The target is acylphosphatase.

Target sequence: MKRLSALVYGKVQGVFFRRNTELIALKLGLTGYVENLKDGSVKVVAEGEEDKLKDLLVWLHKGPENAIVERVSYDFLQATGEFKTFTKVWSKDAFWL

Starting nanobody, numbered sequentially along its chain: QVQLQESGGGLVQAGGSLRLSCAASGTTDSINNAGWYRQAPGKERELVAGIDDEELTDYADSVKSRFTISRDNAKNTVYLQMNSLKPEDTAVYYCAARFGGDLKRVYWGQGTQVTVSS

In silico complex, binder last:
Amino acid sequence: MKRLSALVYGKVQGVFFRRNTELIALKLGLTGYVENLKDGSVKVVAEGEEDKLKDLLVWLHKGPENAIVERVSYDFLQATGEFKTFTKVWSKDAFWL
Amino acid sequence: QVQLQESGGGLVQAGGSLRLSCAASGTTDSINNAGWYRQAPGKERELVAGIDDEELTDYADSVKSRFTISRDNAKNTVYLQMNSLKPEDTAVYYCAARFGGDLKRVYWGQGTQVTVSS
Repeated sequence: MKRLSALVYGKVQGVFFRRNTELIALKLGLTGYVENLKDGSVKVVAEGEEDKLKDLLVWLHKGPENAIVERVSYDFLQATGEFKTFTKVWSKDAFWL
Repeated sequence: QVQLQESGGGLVQAGGSLRLSCAASGTTDSINNAGWYRQAPGKERELVAGIDDEELTDYADSVKSRFTISRDNAKNTVYLQMNSLKPEDTAVYYCAARFGGDLKRVYWGQGTQVTVSS
């Protein structure tokens, strides 16, 4: 069990990127979260089987229909097992004044 | 020129309800994220409720379950439904929002007074 930590850059907020990431991660049996960041990027942290994480990563380079993905920065790390499911999250620090 | 206009404030008795509206104008961009803040005399401005582009929400503990933030993307408007109001909810309420892809710029409304009497 591994961890994918990714940052997705481009026109990726306001296009249901997080909703679609959540749906795909759940279908792949992954746990973790997806979050909008203040710089306009989307952060994805996912844990599960490495081949399923690679499938998610391929999708992150494409995104949903209305997204324009310019770059994905990612690492594979050791899983912690801390997540029970995959969720969309909202970060006060990223989006509050 | 982008503007945010709050409305719906006023004087209400404790236990009552108010609905605040925050309408955006002067832009073709959609609201990305938005929030309601409040400031009572002599206190710092505090976050009350926030909503993002996928309608995830969060609330200050002091208003949780009593207040509901929502949005109408067709009207480019954000709402705050305030139920079971208490005198400690008395403050000027400000709407703040970011638009489209310009996430470094925050726009603020002028504020609307909410006064809750016992």

Every structure and binding effect described here comes from computation rather than measurement.

How does D58->K, in the binder's CDR2, affect affinity for the target?

Result: Predicted affinity increases. Both side chains lie against target W90, but lysine's long, positively charged arm may suit an aromatic ring better than aspartate does. Elsewhere, binder Y37 gains a hydrogen bond to the target's W96 backbone and binder R98 settles against target K38 and W96, though contacts with target R19 and L97 slip. This candidate becomes the template, the best design so far and the base for further mutations.

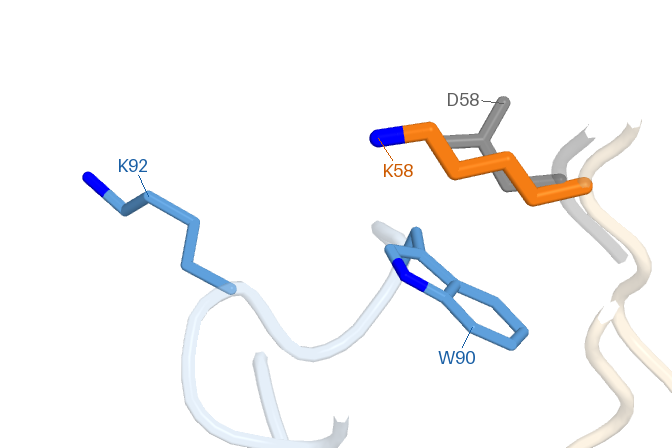
D58->K near target W90 and K92, with the old side chain gray, the new one orange and target residues blue. Only one of the repeated predictions is pictured each time, with dashes for its possible hydrogen bonds; the text counts only contacts that most of the models share.

Does a candidate with N32->R and G35->I, both in CDR1, retain, exceed or fall short of the template's binding?

Result: It is predicted to fall short. R32 keeps the hydrogen bond to target Q13, and I35 reaches target W96, whereas glycine only grazed F95. However, binder D53 loses its contacts with target G14 and N36, and binder N33 loses a bond to the target's A94 backbone. The added bulk may displace these neighbors, though neither mutation can be singled out.

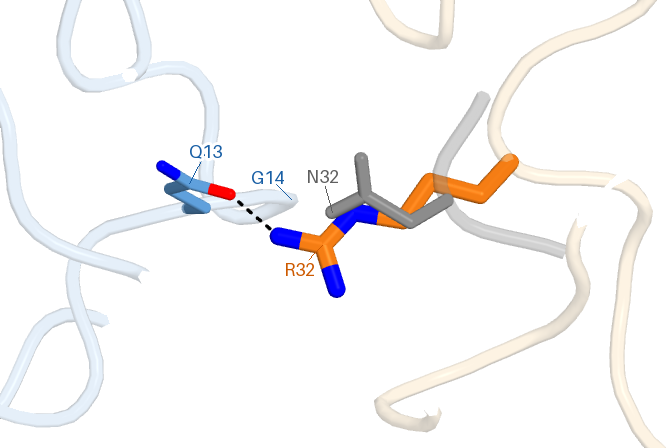
N32->R beside target Q13 and G14.

What are A34->V in CDR1 and L56->Y in CDR2 likely to do to binding?

Result: They are expected to diminish it greatly, and no reliable complex emerges. A34 only brushes target F95, while L56 rests against target K88, V89 and W90. Either larger side chain might crowd its surroundings.

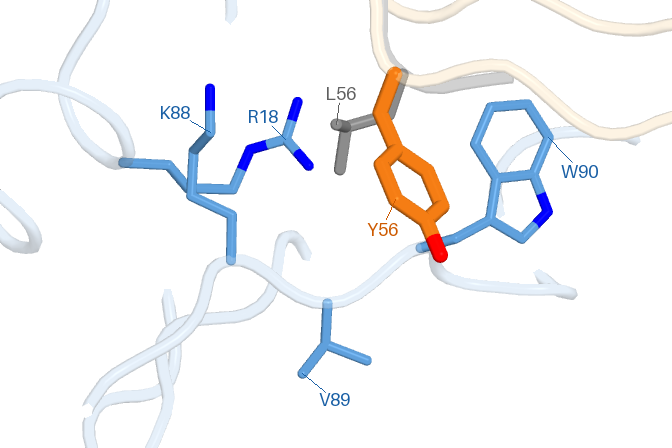
L56->Y among target R18, K88, V89 and W90.

With E54->S in CDR2 and V106->F in CDR3, does the candidate bind less well than the template?

Result: Yes, far less well by prediction, with no dependable placement. E54 forms salt bridges with target R18 and K88 and hydrogen bonds to the helix backbone at R18 and R19. Serine lacks both the charge and the reach for this, although enlarging V106 against target W96 could also contribute.

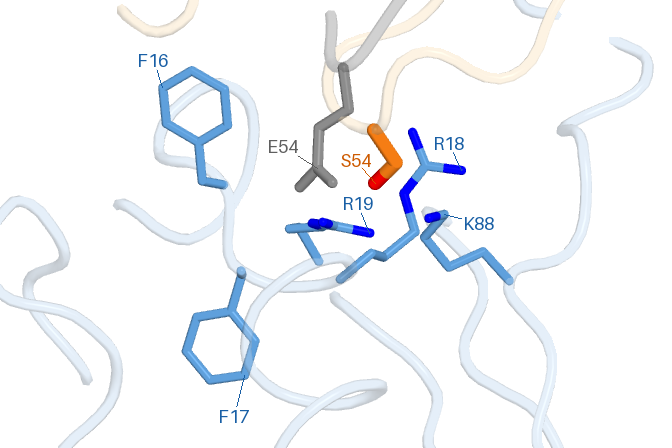
E54->S with target F16, F17, R18, R19 and K88.

Following A34->V and the CDR2 mutation D52->Y, how does the binder compare with the template?

Result: Its modelled binding is much worse, and its position is uncertain. D52 pairs with target R18 and touches W90. Tyrosine removes the charge and adds a large ring, but A34->V appears in both this setback and an earlier one, so it remains a suspect too.

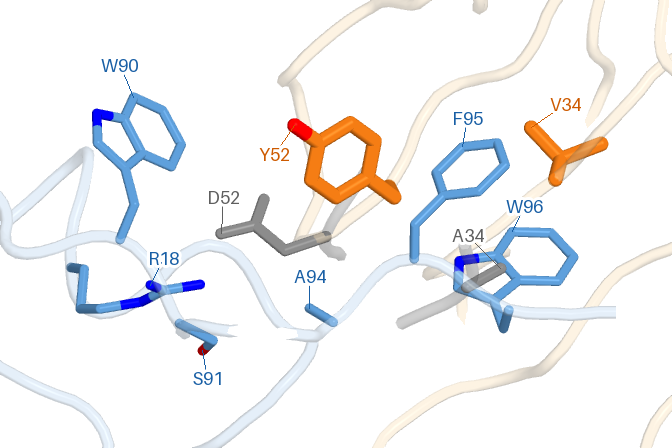
D52->Y and A34->V with target R18, W90, S91, A94, F95 and W96.

What effect do D52->N and the CDR3 mutation L103->I have on affinity?

Result: Predicted affinity decreases sharply, leaving no convincing pose. Asparagine is about the size of aspartate but cannot form the salt bridge to target R18, which suggests that charge matters here. L103 only skims target Q13, K38 and G40, yet its replacement cannot be cleared of a role.

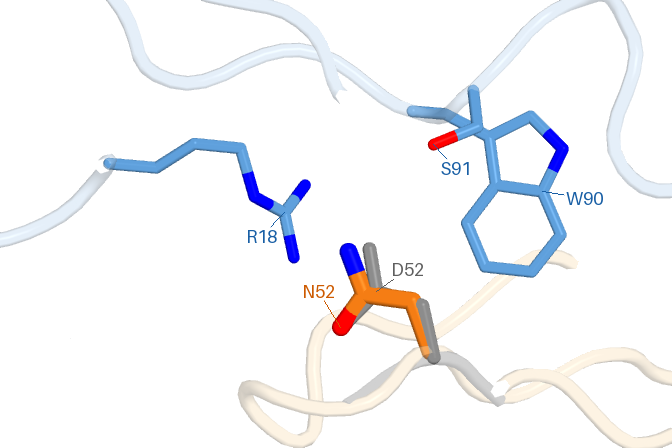
D52->N, laid onto the earlier design's pose, with target R18, W90 and S91.

Does E54->R retain, exceed or fall short of the template's binding?

Result: It falls far short in the prediction, and the binder finds no settled position. This lone mutation puts a positive charge where glutamate bridged target R18 and K88. Attraction probably turns to repulsion, and arginine cannot accept the hydrogen bonds from the helix backbone.

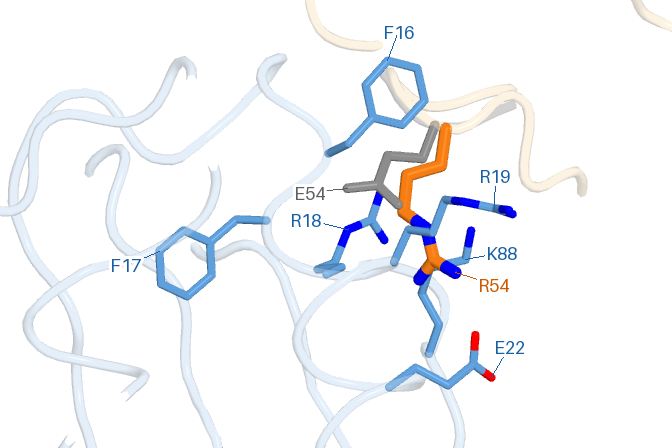
E54->R, laid onto the earlier design's pose, with target F16, F17, R18, R19, E22 and K88.

What is K58->I likely to do to binding?

Result: It is predicted to diminish it. Isoleucine still touches target W90, but binder Y37 and V106 lose contacts with target W96, and binder R98 leaves target K38. Since lysine outperforms both aspartate and isoleucine, its length or positive charge appears to matter more than simply offering W90 a greasy partner.

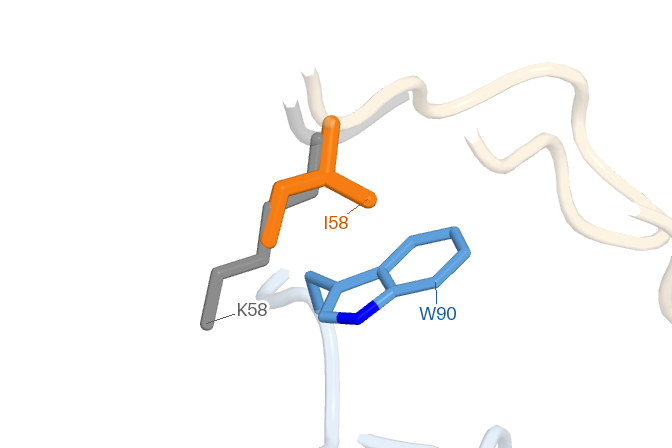
K58->I against target W90.

With N32->R and the CDR3 mutation G100->L, does the candidate bind less well than the template?

Result: No, it is predicted to bind far better. R32 keeps the hydrogen bond to target Q13 and adds one to the L37 backbone, plus a salt bridge to target D93. L100 covers target Q13 and G14, where glycine made no lasting contact. Binder R98 also pairs with D93, while a few contacts, including binder L56 with target K88, are lost.

N32->R did not reach D93 alongside G35->I, so its value seems to depend on context. The gain belongs to the pair, and both mutations enter the template.

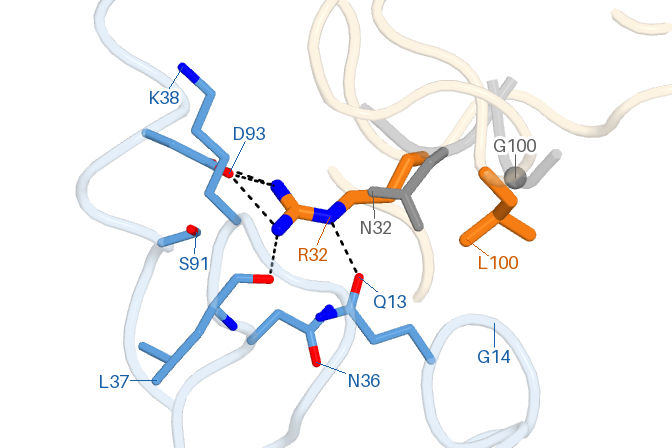
N32->R and G100->L with target Q13, G14, N36, L37, K38, S91 and D93.

Following R32->V and the CDR2 mutation D53->Y, how does the binder compare with the template?

Result: Computed binding is much worse, with no trustworthy pose. Valine cannot make R32's polar links to target Q13, L37 and D93. Tyrosine gives up D53's salt bridge to target R18 and probably disturbs its hydrogen bonds to N36 and the G14 backbone. Either loss could be responsible.

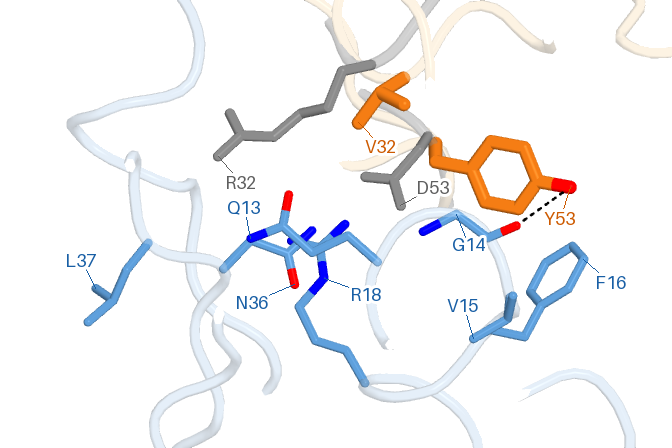
D53->Y and R32->V with target Q13, G14, V15, F16, R18, N36 and L37.

How does E54->M affect affinity?

Result: Predicted affinity decreases greatly. The binder adopts a different pose, with M54 against target S5, A6, L7 and K43. Methionine has length and flexibility but no charge, so those qualities alone seem unable to hold the site at target R18 and K88.

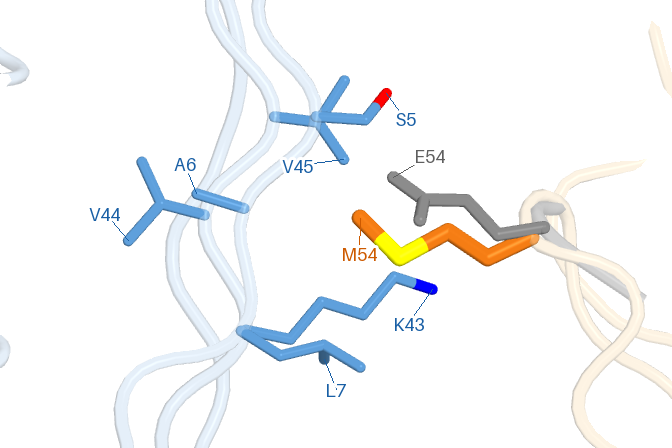
E54->M, with the old binder laid onto the new pose, near target S5, A6, L7, K43, V44 and V45.

Does E54->D retain, exceed or fall short of the template's binding?

Result: It is predicted to fall short. Aspartate stays at the site, keeping the salt bridge to target K88 and the hydrogen bond to the R19 backbone. It loses the salt bridge to R18 and the backbone bonds to F17 and R18. Negative charge apparently preserves the pose, while glutamate's extra carbon supplies the reach to engage the helix fully.

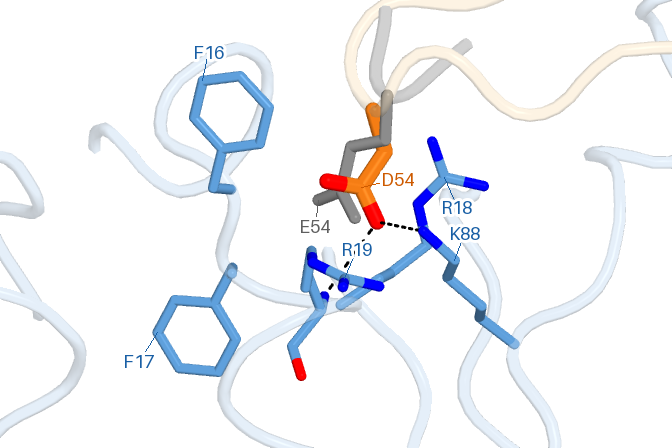
E54->D with target F16, F17, R18, R19 and K88.

What is E54->W likely to do to binding?

Result: It is expected to diminish it severely, and no credible complex forms. A bulky, neutral ring replaces the carboxylate that links target R18, K88 and the helix backbone. Even with target F16 nearby, aromatic surface seems a poor substitute.

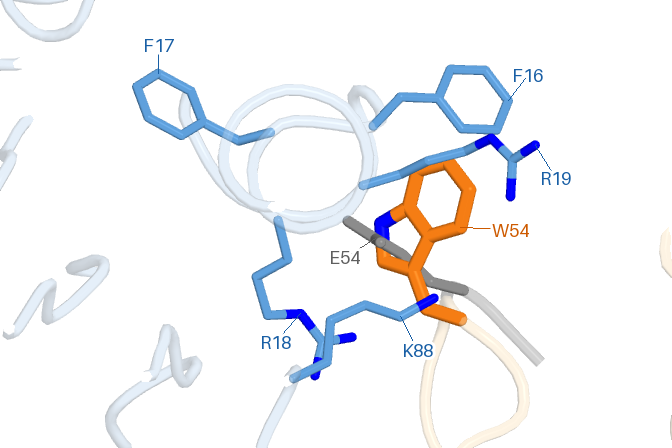
E54->W with target F16, F17, R18, R19 and K88.

Does the R32->A candidate bind less well than the template?

Result: Yes, it is predicted to bind less well. Alanine makes no persistent contact, so the links to target Q13, L37 and D93 vanish, and binder R98 also loses its salt bridge to D93. This lone mutation shows that R32 contributes in the current template, perhaps partly by holding D93 where R98 can reach it.

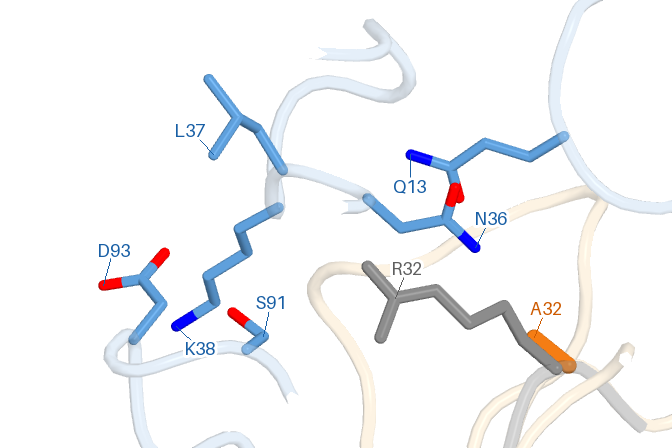
R32->A with target Q13, N36, L37, K38, S91 and D93.

Following D29->F in CDR1 and G50->M in CDR2, how does the binder compare with the template?

Result: Its modelled binding is better. G50 hardly reaches target W90, whereas methionine nestles against W90, A94 and F95, although binder L103 loses contact with target K38. Position 29 has no stable target contact before or after. Filling the hydrophobic space is therefore the likelier explanation, but the mutations are not tested apart. Both enter the template.

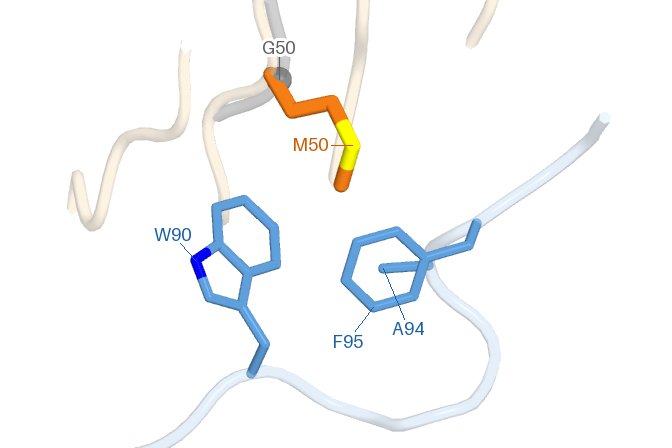
G50->M against target W90, A94 and F95.

What effect do G35->A and L100->P have on affinity?

Result: Predicted affinity decreases steeply. Proline gives up leucine's contacts with target Q13 and G14 and may reshape CDR3, while A35 makes no lasting contact. Binder R32 loses its bond to the target's L37 backbone, and binder N33 and Y37 lose target W96. Both candidates that enlarge G35 fare worse, though each carries another mutation.

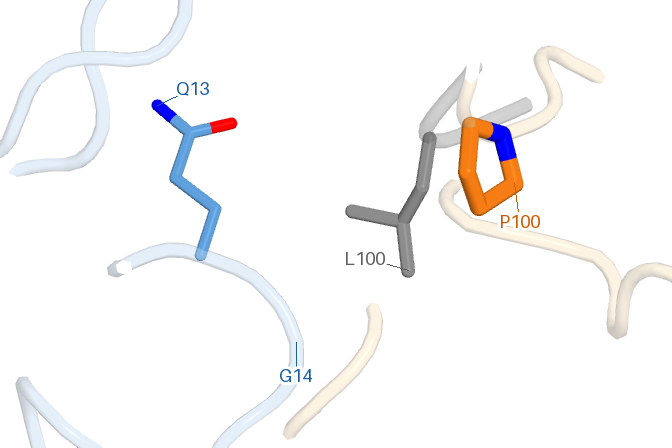
L100->P beside target Q13 and G14.

Does a candidate with N33->V in CDR1 and L103->I retain, exceed or fall short of the template's binding?

Result: It is predicted to fall far short. V33 keeps the contact with target W96 and adds A94, I103 meets target K38, and binder L100 loses target G14. These modest changes do not explain so large a drop.

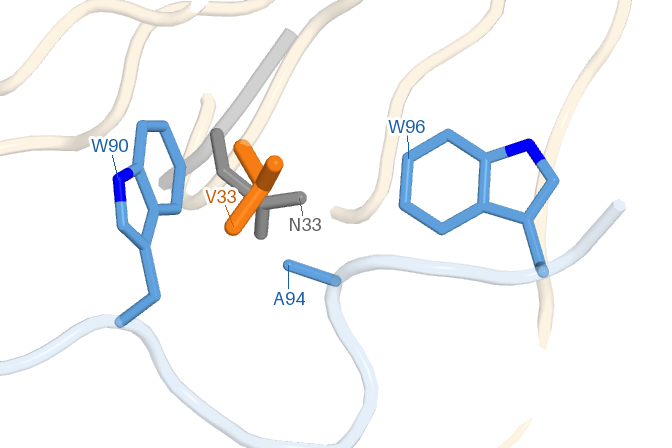
N33->V with target W90, A94 and W96.

The best design overall carries D29->F, N32->R, G50->M, D58->K and G100->L. It is predicted to bind far better than the starting nanobody, with a confidently modelled interface.

Final sequence: QVQLQESGGGLVQAGGSLRLSCAASGTTFSIRNAGWYRQAPGKERELVAMIDDEELTKYADSVKSRFTISRDNAKNTVYLQMNSLKPEDTAVYYCAARFLGDLKRVYWGQGTQVTVSS

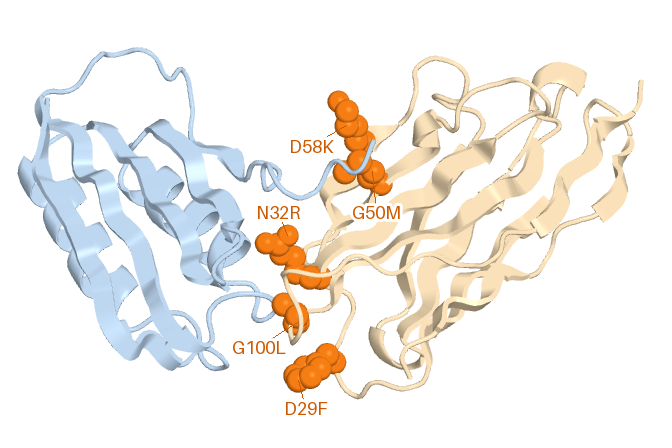
The final complex, with the target pale blue, the binder pale orange and side chains that differ from the start as orange spheres.

The predictions favor an acidic CDR2 facing target R18. Binder D52, D53 and E54 all pair with that arginine, and position 54 has the clearest requirement: glutamate, with the charge and length to engage R18, K88 and the helix backbone together. They also favor arginine at binder position 32, which links target Q13, L37 and D93 with support from binder R98, and leucine at 100 over target Q13 and G14.

Along the target's aromatic tail, the favored design places M50, L56 and K58 around target W90, with N33, Y37 and V106 against target W96. Lysine is preferred at 58 over aspartate or isoleucine.

The predictions argue against shortening, neutralizing or reversing the charge of E54, and against trimming R32 to alanine. On evidence from paired mutations only, they also discourage replacing D52 or D53, enlarging A34, G35, L56 or V106, placing proline at 100, and introducing branched valine at 33 or isoleucine at 103.